Substitutions in a nanobody against a Steinernema fatty-acid binding protein

Target, a cytosolic fatty-acid binding domain-containing protein from Steinernema (possibly one domain of it): MCENFIGKWKLVDSENFESYLKEIGVGMMTREMLENTKLLLEVSIDGDKVKMQSTTPVKSHTMEFKLDEETEYDTIDGRKMKAAFEIVDGKLLQHEEPTTSGYTTSSDIIRWIEDDKLIVKLESHGVISKRIYEKQ

Starting nanobody: EVKLVESGGGLVQPGGSLRLSCAASGSIRLFKFIGWYRQTPGKQRDLVADITRSLDTKYGDSVKGRFTISRDNTKNTVYLQMNSLKPEDTAVYYCYGLNILDIDYWGQGTQVTVSS

Predicted starting complex, target first:
Amino acid sequence: MCENFIGKWKLVDSENFESYLKEIGVGMMTREMLENTKLLLEVSIDGDKVKMQSTTPVKSHTMEFKLDEETEYDTIDGRKMKAAFEIVDGKLLQHEEPTTSGYTTSSDIIRWIEDDKLIVKLESHGVISKRIYEKQ
Amino acid sequence: EVKLVESGGGLVQPGGSLRLSCAASGSIRLFKFIGWYRQTPGKQRDLVADITRSLDTKYGDSVKGRFTISRDNTKNTVYLQMNSLKPEDTAVYYCYGLNILDIDYWGQGTQVTVSS
């Protein structure tokens, strides 16, 4: 199920991520902080919870969820979101949306393993970002 | 795996109403859109209505103004309220959804018959 995602992953490629962040309503200073930063992602499983810990040189952020259960969390970029998570054909599907009405928007996030790399596709209103991680 | 299960079909007189339900076994938040198609024997399935996660709706020309689609994300259910039913609305109604991986899902269908 989620076992293929377990490990420590280093971000090695990022396409169109600033445009994606702008589409979802992330402010310019936060976009600059997240662009071109070294990002480490650690994925672990504790019981029935999946934990994703993201680390940059200036901050660390942790998210936990269970499959097939709606989860509320803060994003590393400062939004308050809720999401559904499911595994379909070996891919981890995530739809997240704001917990309150406001100026941030929803997005779809799909994660899968391809050629021993973790691929993350992020999409909101037709704006697509692709991020690639390699295992440490 | 997600399954779509329709209910609420049946026999109704012209001018009557029915409400169809489509219950999903998983989260309908992971569908780009979900809705209804209908089919009469010997014909292709025609769009009746669909609804997106942002509540944008699309209706087939022959049902616009008479049918209303809605969704309840907490119950993972989509509804079709059918009013002012006509004999030409007689068909098998299928729930249909397209998920964020562009995989489509079809229900088994429910018969709606509009007859005197």
């Amino acid at each position: 199920m989620c076992e293929n995602f377990i490990g420590k992953w280093k971000l090695v490629d990022s396409e169109n991520f600033e445009s994606y962040l702008k589409e979802i309503g992330v402010g310019m200073m936060t976009r600059e902080m997240l662009e071109n930063t070294k990002l480490l992602l650690e994925v672990s499983i504790d019981g029935d919870k999946v934990k994703m810990q993201s680390t940059t040189p200036v901050k660390s952020h942790t998210m936990e969820f269970k499959l097939d259960e709606e989860t509320e969390y803060d994003t590393i970029d400062g939004r308050k979101m809720k999401a559904a998570f499911e595994i379909v054909d070996g891919k981890l599907l995530q739809h997240e949306e704001p917990t309150t009405s406001g100026y941030t928007t929803s997005s779809d996030i799909i994660r899968w393993i391809e050629d021993d790399k973790l691929i993350v596709k992020l999409e909101s209103h037709g704006v697509i970002s692709k991020r690639i991680y390699e295992k440490q | 795996e997600v399954k779509l299960v329709e209910s609420g079909g049946g026999l109704v007189q012209p001018g009557g109403s029915l409400r169809l339900s489509c219950a999903a076994s998983g989260s309908i938040r992971l569908f780009k859109f979900i809705g209804w198609y209908r089919q009469t024997p010997g014909k292709q399935r025609d769009l009746v209505a669909d609804i997106t996660r942002s509540l944008d709706t699309k209706y087939g020309d022959s049902v616009k103004g008479r049918f209303t689609i809605s969704r309840d994300n907490t119950k993972n259910t989509v509804y079709l309220q059918m009013n002012s039913l006509k004999p030409e609305d007689t068909a098998v109604y299928y729930c249909y959804g397209l998920n964020i991986l562009d995989i489509d899902y079809w229900g088994q269908g429910t018969q709606v018959t509009v007859s005197s």

The site lies mostly on the target's strands, where nonpolar Ala84, Val88, Leu93 and Ile110 sit among His95 and charged residues such as Glu86, Glu97 and Asp108. Loops add Glu70 and Asp89. Numbering is sequential along each chain rather than by an antibody scheme.

Structures and outcomes alike are computed, not measured, with a model scoring each interface. Every trial makes substitutions in the nanobody and is compared with the parent, the best design so far.

1. What do R53Q in CDR2 and N99I in CDR3 do to the starting design? Result: The modelled interface deteriorates sharply. The parent's Arg53 hydrogen-bonds to target His95 and forms a salt bridge with Asp108, while its Asn99 only grazes target Val88 and Leu93. The variant cannot be placed reliably, so the lost charge and the new branched side chain cannot be judged separately.

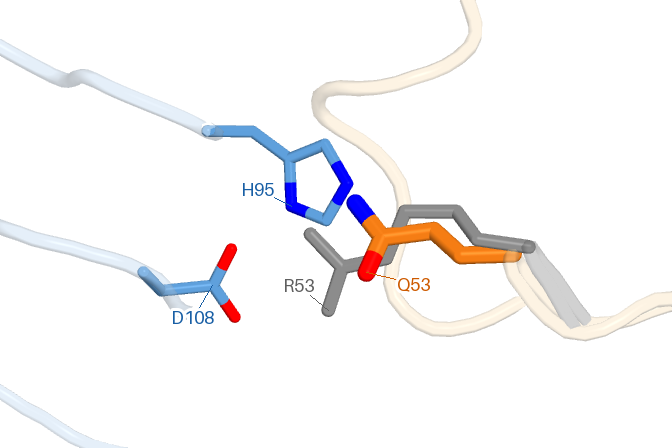
R53Q near target His95 and Asp108, with the variant laid onto the parent's pose (old side chain gray, new one orange, target residues blue). Each close-up shows one of several predicted models, with close polar atoms joined by dashes; the text counts only contacts that most of the models share.

2. How does S27R in CDR1 fare with I100Y in CDR3? Result: The pair is far inferior by the score. In the parent, the backbone of Ser27 hydrogen-bonds to target Glu86, and Ile100 rests against target Leu93, Asp108 and Ile110. Both replacements are larger and may crowd the interface, but there is no dependable pose to confirm this.

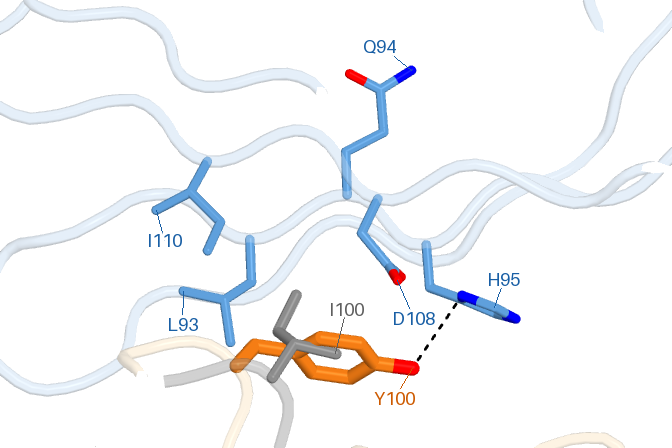
I100Y with target Leu93, Gln94, His95, Asp108 and Ile110.

3. What follows from S27G and R29Q, both in CDR1? Result: They are expected to hurt greatly, and the placement becomes uncertain. The parent's Arg29 forms salt bridges with target Glu70 and Glu97, despite the like charge of target Lys82 nearby. Neutral glutamine cannot make those bridges, and glycine may loosen the loop.

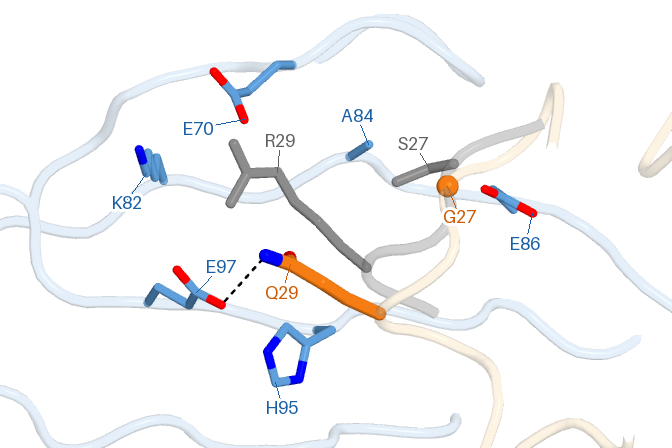
R29Q and S27G with target Glu70, Lys82, Glu86 and Glu97.

4. What if R29F is combined with R53G? Result: This variant is less likely to bind, by the model. Its Phe29 lies against target Lys82, Ala83, Ala84, His95 and Glu97, but the salt bridges are gone. Gly53 makes no lasting contact, and the nanobody's Ile100 loses target Ile110. The ring's packing apparently cannot repay the loss of both arginines.

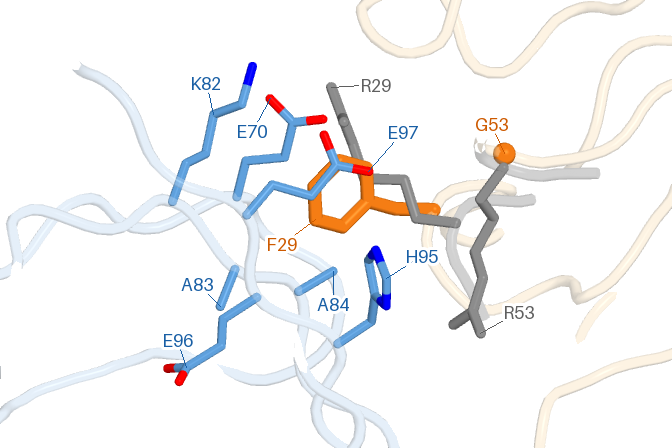
R29F and R53G with target Glu70, Lys82, Ala84, His95 and Glu97.

5. How do N99D and L101V affect CDR3? Result: They are far inferior by the score, with no trustworthy pose. The parent's Leu101 contacts target Val88, Lys91, Leu93 and Ile110. Valine branches closer to the backbone, and aspartate brings a charge near nonpolar target residues; either could be responsible.

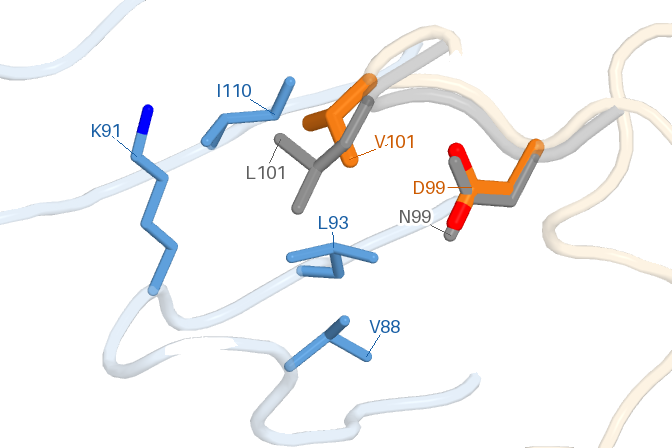
L101V and N99D, laid onto the parent's pose, with target Val88, Lys91, Leu93 and Ile110.

6. What happens when R53Q accompanies L101A? Result: The modelled interface improves, and this variant becomes the parent. Its Gln53 trades the salt bridge for a hydrogen bond to target Asp108, while keeping the bond and packing with His95. Ala101 retains only target Leu93, but the nanobody's Ile103 now reaches Val88, perhaps because the smaller side chain lets CDR3 settle differently. Glutamine at 53 is thus tolerated here, which casts suspicion on N99I in trial 1.

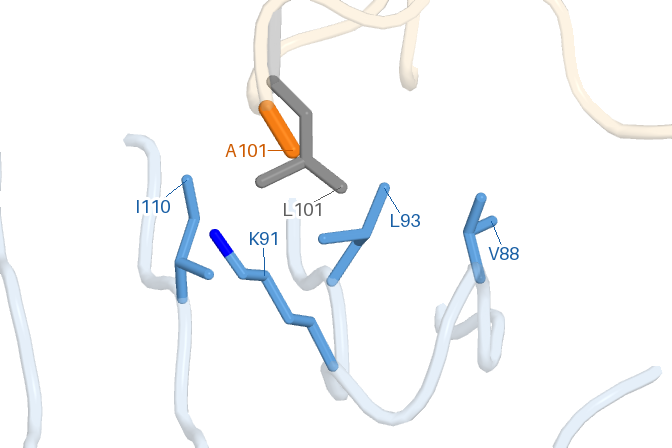
L101A with target Val88, Lys91, Leu93 and Ile110.

7. What do G26D in CDR1 and N99D in CDR3 bring? Result: The model finds binding much less likely and settles on no clear pose. The parent's Gly26 just brushes target Glu86, and its Asn99 now leans on target Leu93. One new carboxylate may be repelled by the glutamate, while the other may lose its water beside the leucine.

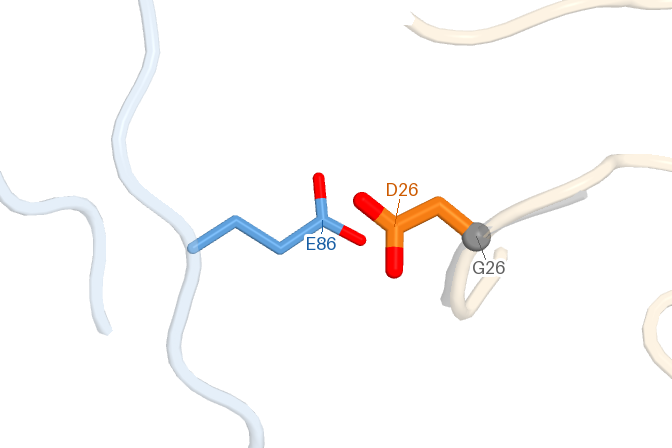
G26D near target Glu86, with the variant laid onto the parent's pose.

8. How does the nanobody respond to L30V in CDR1 and I100L in CDR3? Result: These substitutions are expected to hurt badly. The parent's Leu30 nestles among target Ala84, Glu86, Leu93, Gln94 and His95, and its Ile100 also meets Leu93. Both replacements remain hydrophobic, yet the pose becomes unreliable, suggesting that length or branching matters at one or both positions.

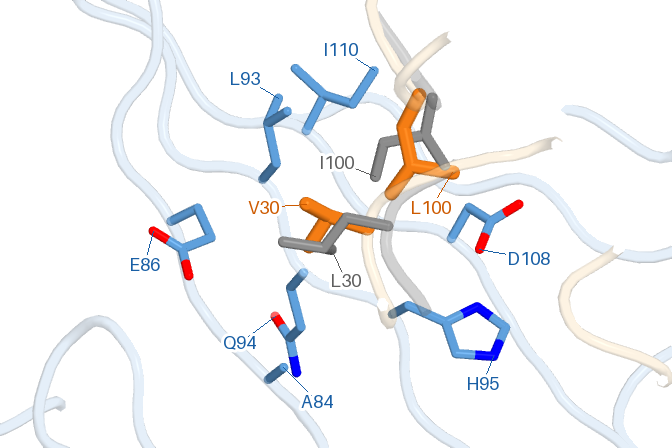
L30V and I100L with target Ala84, Glu86, Leu93, His95 and Ile110.

9. What comes of Q53R together with Y105R in CDR3? Result: The pair is superior by the score and is carried forward. The restored Arg53 regains its salt bridge with target Asp108 and still holds His95. Arg105, like the tyrosine, scarcely reaches target Val88. The nanobody's N-terminus also joins in: Glu1 meets target Val88, though close to the like-charged Asp89, and Val2 takes over from Ser27 in making a backbone hydrogen bond to target Glu86. The salt bridge plausibly contributes, but neither substitution is isolated.

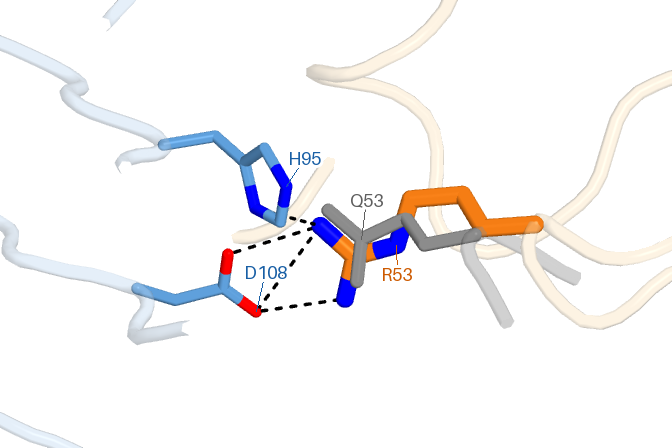
Q53R with target His95 and Asp108.

10. What is the effect of R29K with D104E in CDR3? Result: They are expected to help, and both pass into the new parent. Lys29 preserves the salt bridges to target Glu70 and Glu97 and the contact with His95, remains near Lys82, and adds packing against Glu97. Nanobody residue 104 has no persistent target contact before or after. Such similar contacts explain the gain only in part.

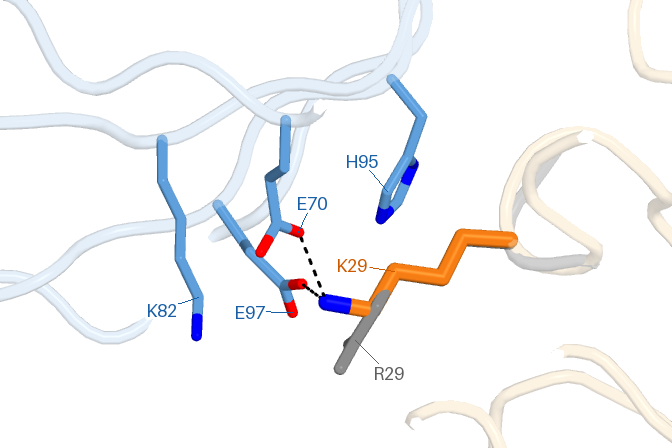
R29K with target Glu70, Lys82, His95 and Glu97.

11. How do R53H and I100R compare with the parent? Result: The modelled interface deteriorates severely, leaving no credible pose. Histidine is shorter than arginine and mostly neutral, so the bridge to target Asp108 is probably lost. Arg100 could in principle pair with that aspartate, but it would bring a charge to where isoleucine covers target Leu93 and Ile110.

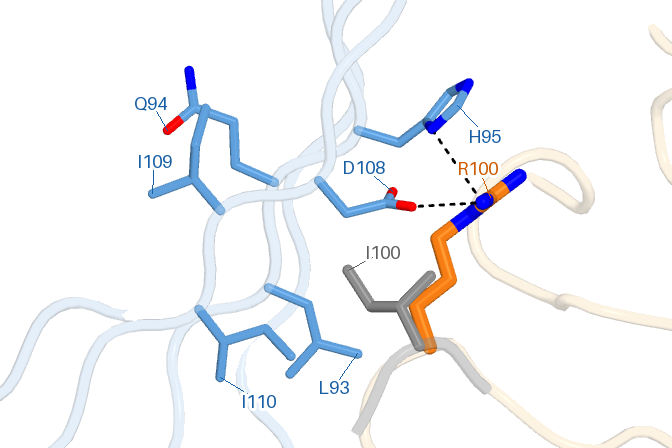
R53H's partner substitution, I100R, with target Leu93, His95, Asp108 and Ile110.

12. What about the adjacent substitutions I100G and A101P? Result: By the model, this variant is far less likely to bind, and its position is unresolved. Both parent residues touch target Leu93. Glycine removes the side chain that also reaches target Asp108 and Ile110, while proline restricts the backbone and may reshape CDR3.

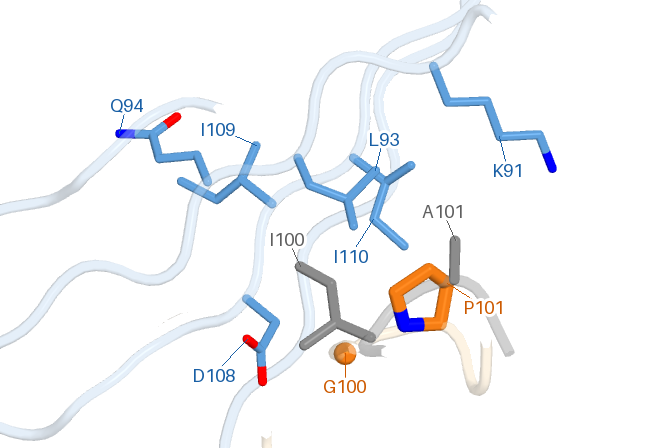
I100G and A101P with target Lys91, Leu93, Asp108 and Ile110.

13. Where does L30F with R53Q lead? Result: It is greatly inferior by the score and yields no firm pose. The parent's Leu30 now touches target Phe85 as well as its earlier neighbours, in a space that may be too tight for a ring. Glutamine gives up the bridge to target Asp108, but it was tolerated in trial 6, making L30F the likelier cause.

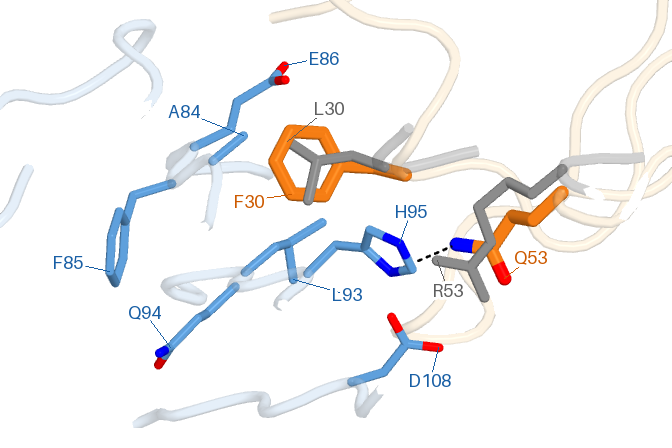
L30F and R53Q with target Ala84, Phe85, Leu93, His95 and Asp108.

14. How does CDR3 take I100F and R105E? Result: The pair is expected to hurt considerably, and the model cannot place it with confidence. Phenylalanine is nonpolar but may fit target Leu93 and Ile110 less well than isoleucine does. The parent's Arg105 hardly touches target Val88, yet reversing its charge could matter near an acidic surface.

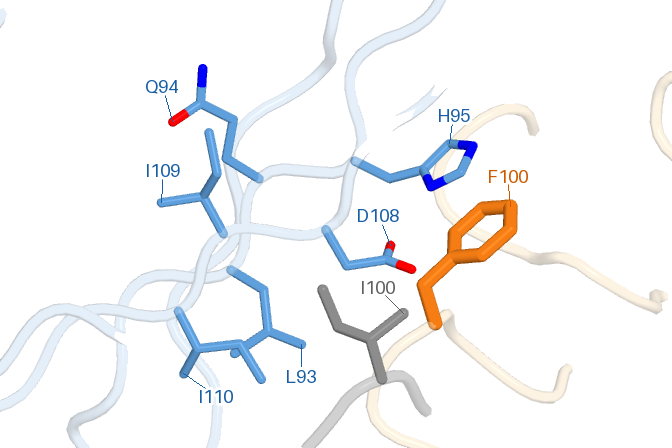
I100F with target Leu93, His95, Asp108 and Ile110.

15. What does I100G do alongside A101D? Result: Binding becomes much less likely, by the model, with no convincing pose. Glycine strips away the packing on target Leu93, Asp108 and Ile110, and aspartate puts a charge where alanine met Leu93. Both plausibly spoil the nonpolar contact.

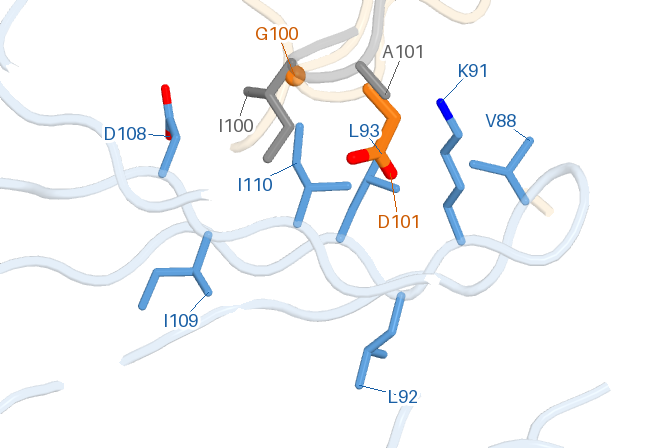
I100G and A101D, laid onto the parent's pose, with target Val88, Leu93, Asp108 and Ile110.

16. What changes with I100S and I103F in CDR3? Result: The modelled interface deteriorates markedly. The nanobody's Ser100 keeps target Asp108 but loses Leu93 and Ile110, while Phe103 touches target Val88 and Asp89 just as isoleucine did. Elsewhere, its Lys29 loses target His95, Leu30 loses Gln94, and Glu1 is no longer near Asp89. The missing nonpolar packing at 100 is a likely cause, though not an isolated one.

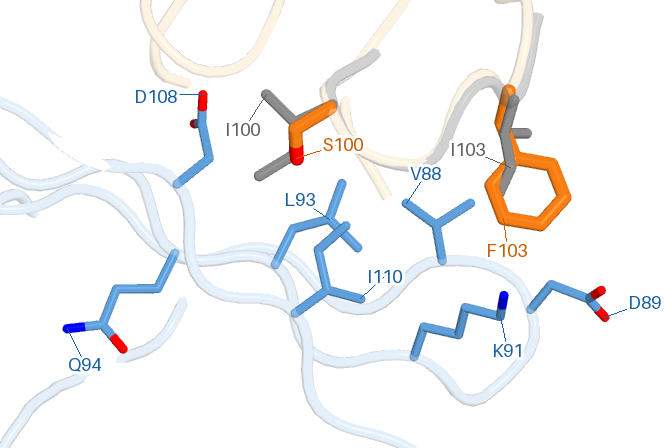
I100S and I103F with target Val88, Asp89, Leu93, Asp108 and Ile110.

The best design is that of trial 10, which carries R29K, L101A, D104E and Y105R, with Arg53 restored. It is far superior to the start by the score, and its interface is predicted with confidence.

Final nanobody: EVKLVESGGGLVQPGGSLRLSCAASGSIKLFKFIGWYRQTPGKQRDLVADITRSLDTKYGDSVKGRFTISRDNTKNTVYLQMNSLKPEDTAVYYCYGLNIADIERWGQGTQVTVSS

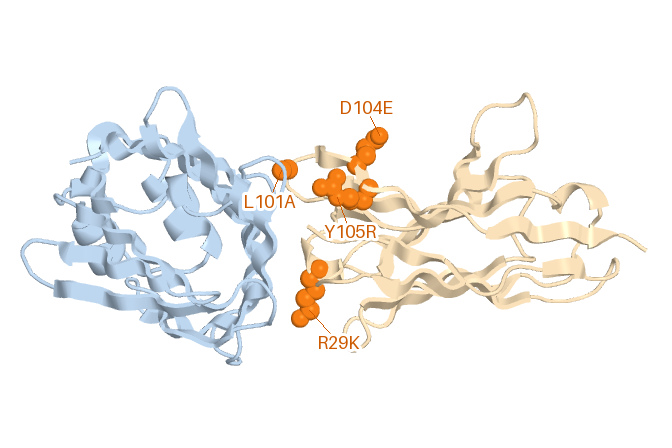
The whole final complex, with the target pale blue, the nanobody pale orange and the side chains that differ from the start as orange spheres.

What does this target want from a binder? The predictions favor aliphatic side chains around target Leu93, flanked by positive charges. Nanobody Leu30 and Ile100 appear central, since every variant replacing either fares far worse, although always with a second substitution. Small, neutral Asn99 and Ala101 complete the cover of target Leu93. Nanobody Ile103 meets target Val88 and Asp89, and the backbone of Val2 bonds to target Glu86.

For the polar contacts, the predictions favor lysine or arginine at nanobody position 29, facing target Glu70 and Glu97. They also favor arginine at 53, facing target His95 and Asp108, though glutamine can serve there. They argue against removing both charges, resizing or rebranching nanobody residues 30 and 100, and placing aspartate beside target Leu93 or Glu86.